Student: How can a binder grip a surface that mixes water-shy prolines and alanines with charged groups that are costly to bury? The target is a YCII-related domain-containing protein from Actinomycetes.

Its sequence is: MEYVVFYATDPTTAARIPEIYPRHREYLDAFAAEGGLLGIGPFDDPASNGSMAVFSSRERAEQFIARDPFVLEGIAHPSDIREWDALNYR

The starting 89-residue minibinder is: SKFKGLSKQELINVYVDLGFSAYIKVYGVSEEEIKEFKKMFKKQLSKKNINEERFRKIAEEALKFLETGEITEEVEKALLSFLSSFAFN

Folding the sequences together gives this model.
Amino acid sequence: MEYVVFYATDPTTAARIPEIYPRHREYLDAFAAEGGLLGIGPFDDPASNGSMAVFSSRERAEQFIARDPFVLEGIAHPSDIREWDALNYR
Amino acid sequence: SKFKGLSKQELINVYVDLGFSAYIKVYGVSEEEIKEFKKMFKKQLSKKNINEERFRKIAEEALKFLETGEITEEVEKALLSFLSSFAFN
């Protein structure tokens, strides 16, 4: 079972992305080093389609959202955490 | 288009350079403030698959803005797409 969060881009705060991104990336790298983040990244045309992150547990997804500088600063708006019970052909 | 025939890495360099030049001009941010970001963003994009046609289109809109100084709806959309492309990495 994977846990998926979708993020919407906020066009009213997007100009601050270069300002906030160092804190977000530092947080992301530290979080990922502790495990439980399976993937994160934008969809094609992320201004329209946003991005998603995939976690190994609901707890790790909750922890990531709670302290993500992009969420705290209103850059990215997380969805509810969704359970994804996928067939994996990899 | 003007960026047809570029390698992936050449296109990334043009995309990032023109995108940040447009960003700087629109928002008045100094080159020094975004210098380390520009370097990091180029490095991250090199590791990923990219939509080359979209990158060319955004780079062309950024270049057009830099040449004319006109902020159109197309330039605003291109800049939002550019900024969003590193927001979620």
């Amino acid at each position: 079972m994977e846990y998926v969060v979708f993020y919407a881009t906020d066009p009213t705060t997007a100009a601050r992305i270069p300002e906030i991104y160092p804190r977000h990336r530092e947080y992301l790298d530290a979080f990922a080093a502790e495990g439980g983040l399976l993937g994160i990244g934008p969809f094609d045309d992320p201004a329209s389609n946003g991005s998603m992150a995939v976690f190994s547990s609901r707890e790790r997804a909750e922890q990531f959202i709670a302290r993500d500088p992009f969420v705290l600063e209103g850059i990215a708006h997380p969805s509810d955490i969704r359970e994804w019970d996928a067939l994996n052909y990899r | 288009s003007k960026f047809k025939g570029l390698s992936k890495q050449e296109l990334i360099n043009v995309y990032v350079d023109l995108g940040f030049s447009a960003y700087i001009k629109v928002y008045g941010v100094s080159e020094e403030e975004i210098k380390e970001f520009k370097k990091m963003f180029k490095k991250q994009l090199s590791k990923k698959n990219i939509n080359e046609e979209r990158f060319r289109k955004i780079a062309e809109e950024a270049l057009k803005f830099l040449e004319t100084g006109e902020i159109t709806e197309e330039v605003e959309k291109a800049l939002l797409s550019f900024l969003s492309s590193f927001a979620f990495n």

Tutor: We can compare substitutions in the binder by the target residues they touch. Every structure and binding effect here is computed, and none is measured.

Student: The binder's Phe88, in helix 4, touches the target's Pro42 and Ser51 and shares a backbone hydrogen bond with Gly41. Is phenylalanine 88 to lysine tolerated?

Tutor: No, predicted affinity drops. Lysine lies against Gly41 and Pro42 without that bond, and its charge probably suits the spot poorly.

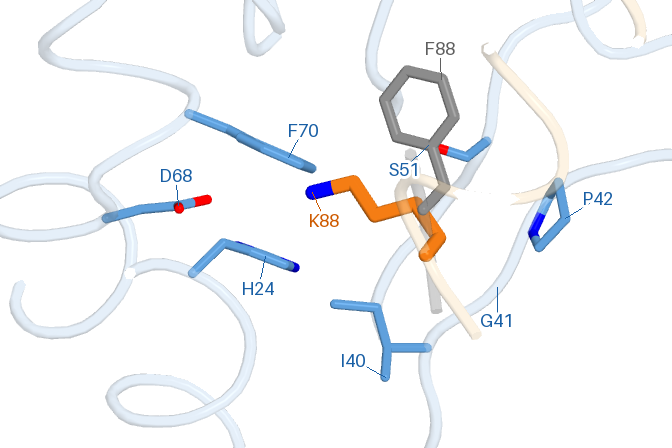
Phenylalanine 88 to lysine near Gly41 and Pro42, with the old side chain gray, the new orange and target residues blue. Each close-up shows one of several predicted models, with close polar atoms joined by dashes; the text goes by what most predictions agree on, which may be fewer bonds.

Student: Does phenylalanine 88 to isoleucine hurt binding?

Tutor: No, predicted binding is essentially unchanged. Isoleucine meets the target's Ile40, Gly41 and Pro42 and also lacks the bond, suggesting that nonpolar character matters more. The start remains the working design.

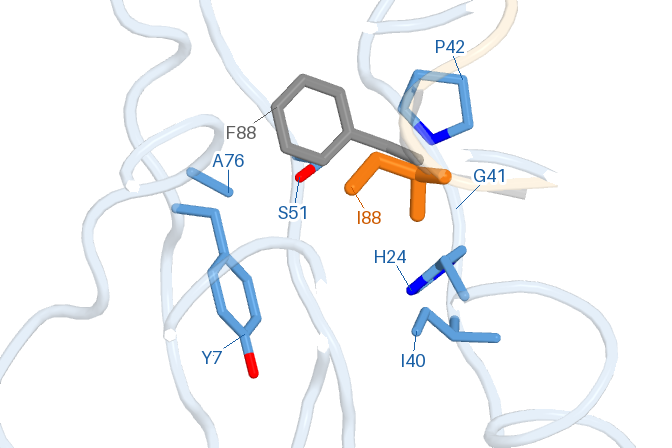
Phenylalanine 88 to isoleucine near target Ile40, Gly41 and Pro42.

Student: Binder Leu83, in helix 4, touches Ala14 and Pro18. How does leucine 83 to isoleucine rank?

Tutor: Below the working design in predicted binding. Contact shifts from Ala14 to Ile17, so branching near the backbone may fit less well.

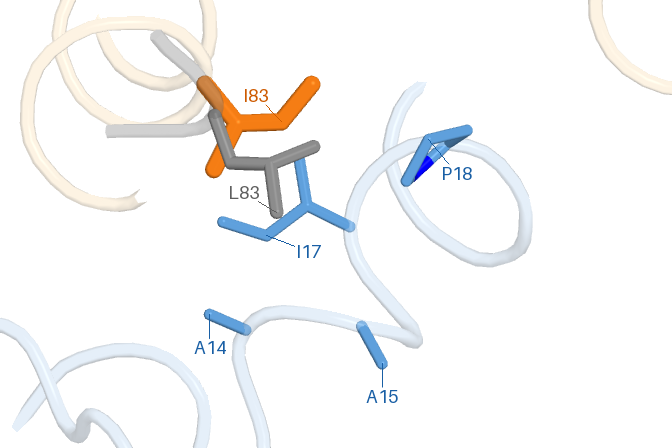
Leucine 83 to isoleucine near target Ala14, Ile17 and Pro18.

Student: Binder Ala87 only grazes His24 and Phe70. Can alanine 87 to phenylalanine out-bind the working design?

Tutor: No, the prediction is a tie, so alanine stays. The ring reaches Ser51, Phe70, Ile75 and Ala76, but binder Phe88 leaves Pro42, perhaps offsetting the gain.

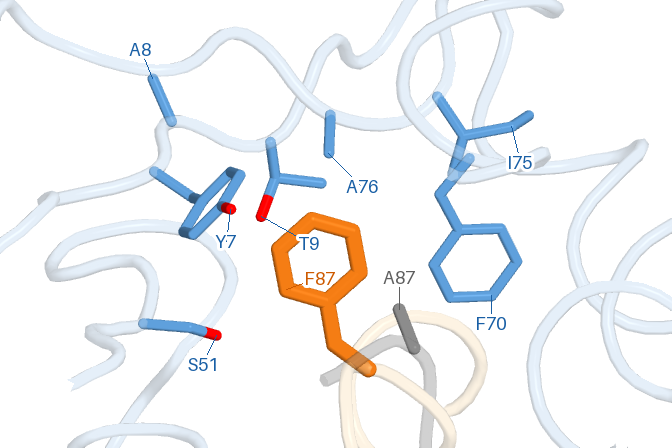
Alanine 87 to phenylalanine near target Phe70, Ile75 and Ala76.

Student: One trial combines tyrosine 27 to arginine, glutamine 44 to methionine, lysine 48 to arginine and leucine 80 to methionine. Tyr27 touches the target's Ala15, Leu80 its Pro11 and Ala47, and the others hardly reach it. Is binding compromised?

Tutor: Yes, in the prediction. Arg27 hydrogen-bonds to Ala15's backbone and Met80 trades Ala47 for Ala14, but these contacts don't explain the drop.

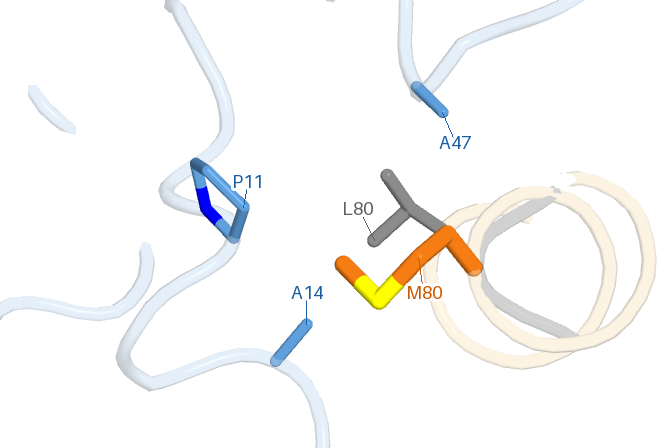
Leucine 80 to methionine near target Pro11, Ala14 and Ala47.

Student: At that same helix 4 position, is leucine 80 to tyrosine tolerated?

Tutor: Yes, and predicted affinity improves greatly, making this the working design. Tyrosine keeps Pro11 and Ala47, adds Thr9, Asp10 and Ala14, and hydrogen-bonds to Thr9's side chain and backbone. Binder Ser84 also bonds to Thr9. The ring probably covers nonpolar surface while its hydroxyl satisfies the polar edge.

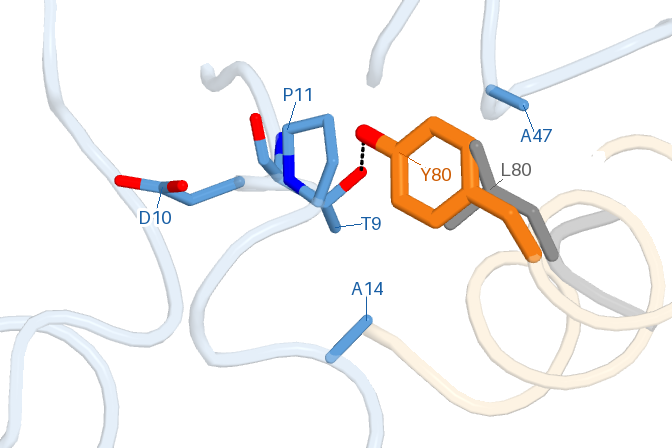
Leucine 80 to tyrosine near target Thr9, Pro11 and Ala47.

Student: Ser84 also rests against the target's Pro46 and Ala47. Does serine 84 to histidine hurt?

Tutor: Yes, predicted binding suffers badly. Histidine reaches Ile17 but loses the Thr9 bond, and binder Phe86 leaves Ile17 and Pro18. The space seems too tight for a ring.

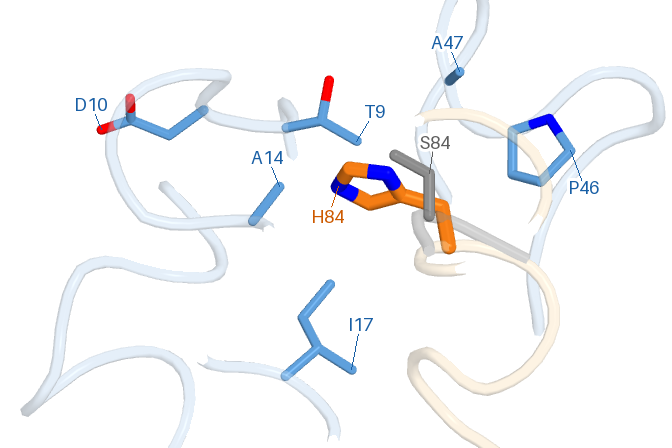
Serine 84 to histidine near target Thr9, Ile17 and Pro46.

Student: Binder Met40 touches Tyr21, Asn51 and Arg54 engage Asp44, and Phe88 now sits among target residues including Tyr7 and Phe70. Where do methionine 40 to lysine, asparagine 51 to tyrosine, arginine 54 to lysine and phenylalanine 88 to arginine rank together?

Tutor: Far below the working design, as modelled. Lys40 has no steady partner, Tyr51 loses the Asp44 hydrogen bond, Lys54 pairs with Asp45, and Arg88 meets only Pro42 and Ser51. Replacing nonpolar side chains with charges plausibly contributes.

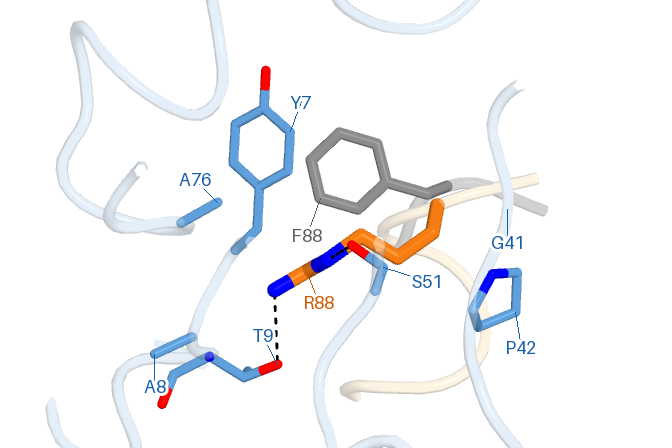
Phenylalanine 88 to arginine near target Pro42 and Ser51.

Student: Binder Tyr80 spans the patch around Thr9 and Pro11. Can tyrosine 80 to glutamine do better?

Tutor: No, predicted binding falls far short. Glutamine retains only Pro11, with no Thr9 bonds, so polarity apparently cannot replace the ring's reach and surface.

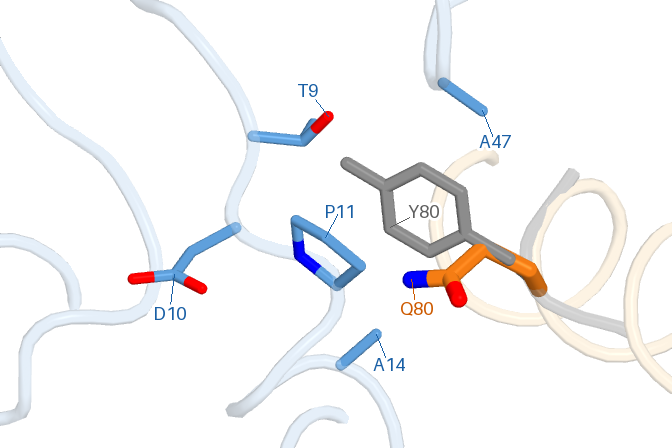
Tyrosine 80 to glutamine near target Thr9 and Pro11.

Student: Binder Gln44, in helix 2, grazes Arg25, while Arg54, in helix 3, forms a salt bridge with target Asp44. Do glutamine 44 to aspartate and arginine 54 to glutamate compromise binding?

Tutor: Yes, the predicted loss is large. The new aspartate bonds to Tyr21 and Arg25, but Glu54 faces the target's Asp44 and Asp45, where repulsion probably outweighs that gain.

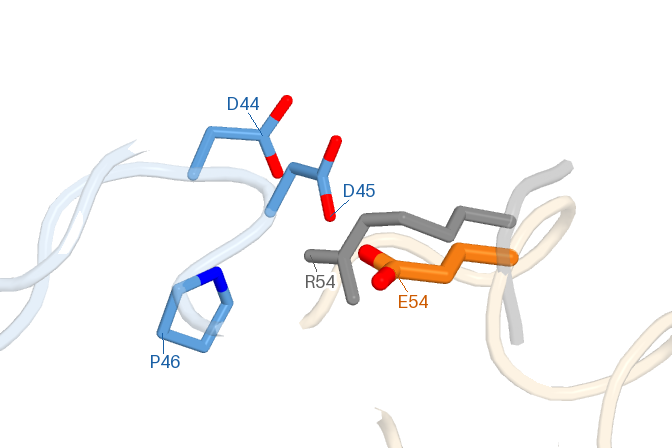
Arginine 54 to glutamate near target Asp44 and Asp45.

Student: Binder Tyr23, in helix 1, touches Pro18 and hydrogen-bonds to Ala15's backbone. Is tyrosine 23 to aspartate tolerated alongside tyrosine 80 to histidine?

Tutor: No, computed affinity falls. Asp23 scarcely reaches Pro18, while His80 still bonds to Thr9 but loses Asp10 and Ala14. Either loss of coverage could be responsible.

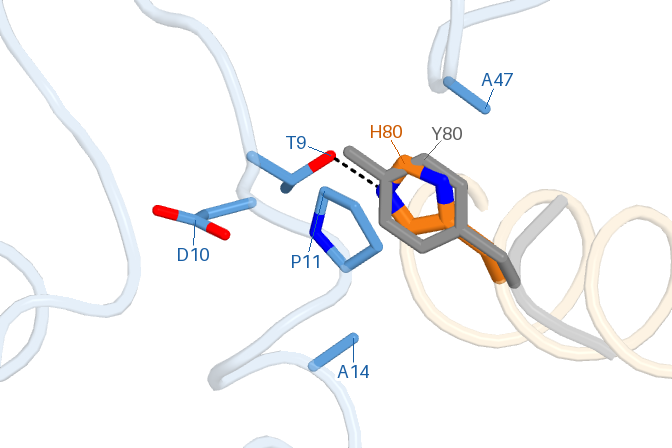
Tyrosine 80 to histidine near target Thr9, Pro11 and Ala47.

Student: Returning to positions whose partners we know, does combining methionine 40 to leucine, arginine 54 to aspartate, tyrosine 80 to threonine and phenylalanine 88 to isoleucine hurt?

Tutor: Yes, predicted binding is far weaker. Leu40 and Asp54 make little contact, Thr80 misses Thr9, and Ile88 keeps only Phe70. The cost may be shared among them.

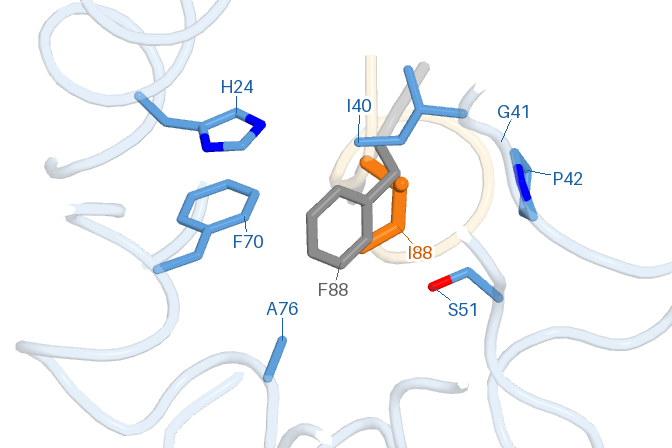
Phenylalanine 88 to isoleucine near target Ile40 and Phe70.

Student: Binder Tyr27, in helix 1, touches Ala15, and Ser84 bonds to Thr9. How does tyrosine 27 to leucine with serine 84 to alanine rank?

Tutor: Above the working design in predicted binding, so both carry forward. Leu27 keeps Ala15, and Ala84 nestles against Thr9, Pro46 and Ala47 without the bond. A methyl group may suit that tight space, though neither substitution is isolated.

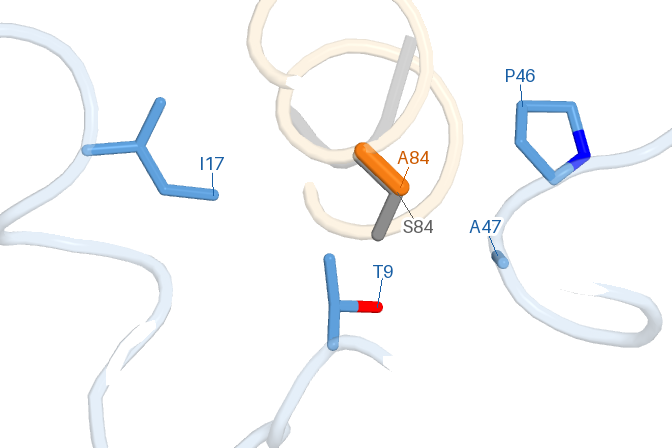
Serine 84 to alanine near target Thr9, Pro46 and Ala47.

Student: Binder Leu27 meets Ala15, Phe37 in helix 2 touches Pro18 and Pro22, loop residue Lys48 grazes Pro42, and Phe86 covers Ile17, Pro18 and Tyr21. Can leucine 27 to tyrosine, phenylalanine 37 to threonine, lysine 48 to arginine and phenylalanine 86 to methionine together out-bind the working design?

Tutor: Yes, they are predicted to, and all carry forward. Thr37 hydrogen-bonds to Pro18's backbone, Tyr27 and Met86 keep their predecessors' partners, and Arg48 stays peripheral. Binder Phe20 gains Pro18, and Met40 gains Pro22 and Arg25. Slimmer side chains at 37 and 86 may let the helices settle closer.

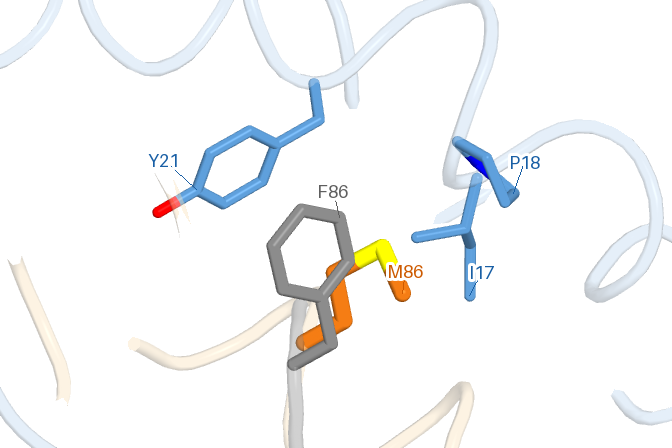
Phenylalanine 86 to methionine near target Ile17, Pro18 and Tyr21.

Student: Binder Ser81 brushes Ala47, and Leu83 still touches Ala14 and Pro18. Do serine 81 to tyrosine and leucine 83 to tyrosine compromise binding?

Tutor: Yes, as modelled. Tyr81 bonds to target Asp44's backbone and Tyr83 adds Ala15, but binder Tyr23 and Thr37 lose their hydrogen bonds to the target. The added bulk may displace them.

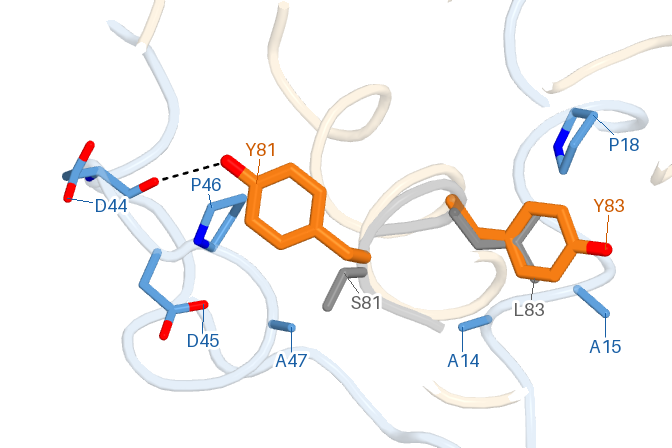
Serine 81 and leucine 83 to tyrosine near target Ala15, Pro18 and Asp44.

Student: Binder Phe88 now contacts Tyr7, Ala8, Thr9, Pro42, Gly50 and Ser51. Is phenylalanine 88 to methionine tolerated?

Tutor: Yes, with predicted affinity about unchanged, so phenylalanine stays. Methionine meets Tyr7, His24, Ile40, Ser51 and Phe70, again suggesting room for different nonpolar shapes.

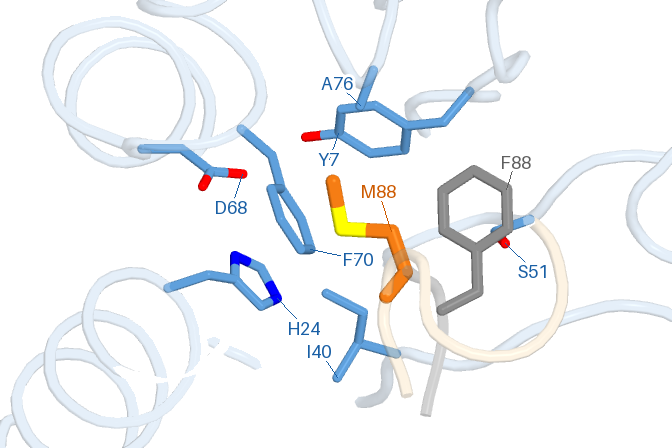
Phenylalanine 88 to methionine near target Tyr7, Ile40 and Phe70.

Student: The binder's loop residue Asn51 hydrogen-bonds to Asp44. Does asparagine 51 to methionine with leucine 83 to alanine hurt?

Tutor: Yes, predicted binding weakens. Met51 touches Asp44 without bonding, and Ala83 loses Pro18 and only skims Ala14. Either loss might explain it.

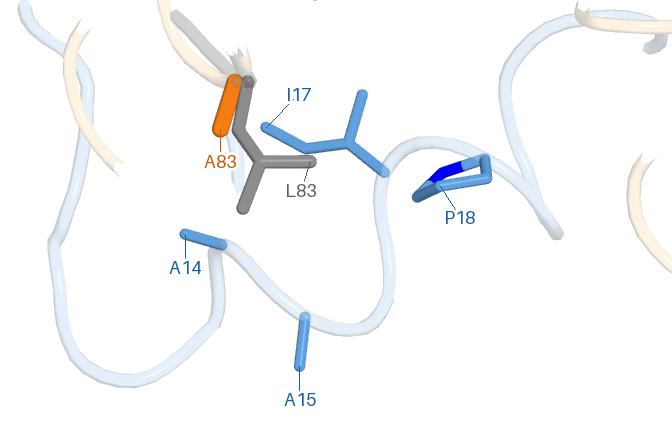
Leucine 83 to alanine near target Ala14 and Pro18.

Student: Binder Arg54 now forms salt bridges with Asp44 and Asp45. How does arginine 54 to asparagine rank?

Tutor: Level with the working design in predicted binding, so arginine stays. Asparagine has no steady target contact, suggesting those bridges add little, perhaps because water competes for the charges.

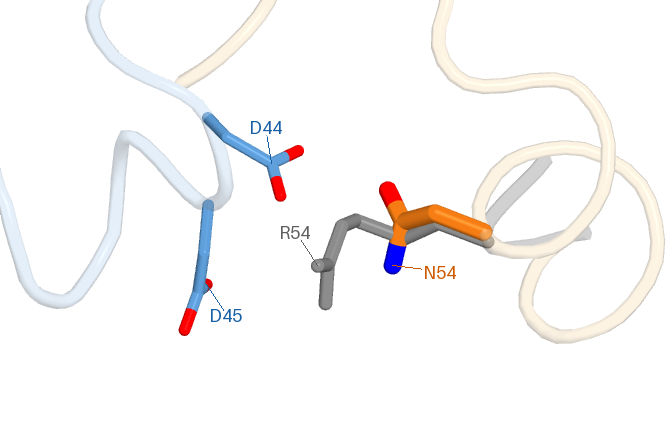
Arginine 54 to asparagine near target Asp44 and Asp45.

Student: Which design comes out best overall?

Tutor: The one differing from the start by Thr37, Arg48, Tyr80, Ala84 and Met86. Its predicted binding is far better, and its interface is modelled with confidence.

Its sequence is: SKFKGLSKQELINVYVDLGFSAYIKVYGVSEEEIKETKKMFKKQLSKRNINEERFRKIAEEALKFLETGEITEEVEKALYSFLASMAFN

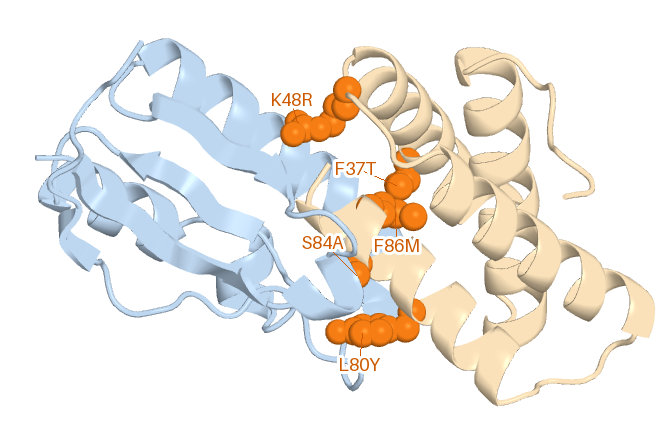
The final complex, with the target pale blue, the binder pale orange and side chains differing from the start as orange spheres.

Student: What does this target want from a binder?

Tutor: The predictions favor an interface centered on helix 4. The clearest preference is tyrosine at 80, covering target Pro11 and bonding to Thr9. They also favor leucine at 83, a small residue at 84 and a sizeable nonpolar one at 88. Around the target's Ala15, Pro18 and Tyr21, binder Tyr23, Thr37, Met40 and Met86 supply nonpolar contact, the first two also bonding to its backbone, though their support comes only from combined substitutions. Position 54 needs no salt bridge, but acids there appear only in much poorer variants. Avoid those, along with positive charge at 88, shorter polar residues at 80 and bulk at 84.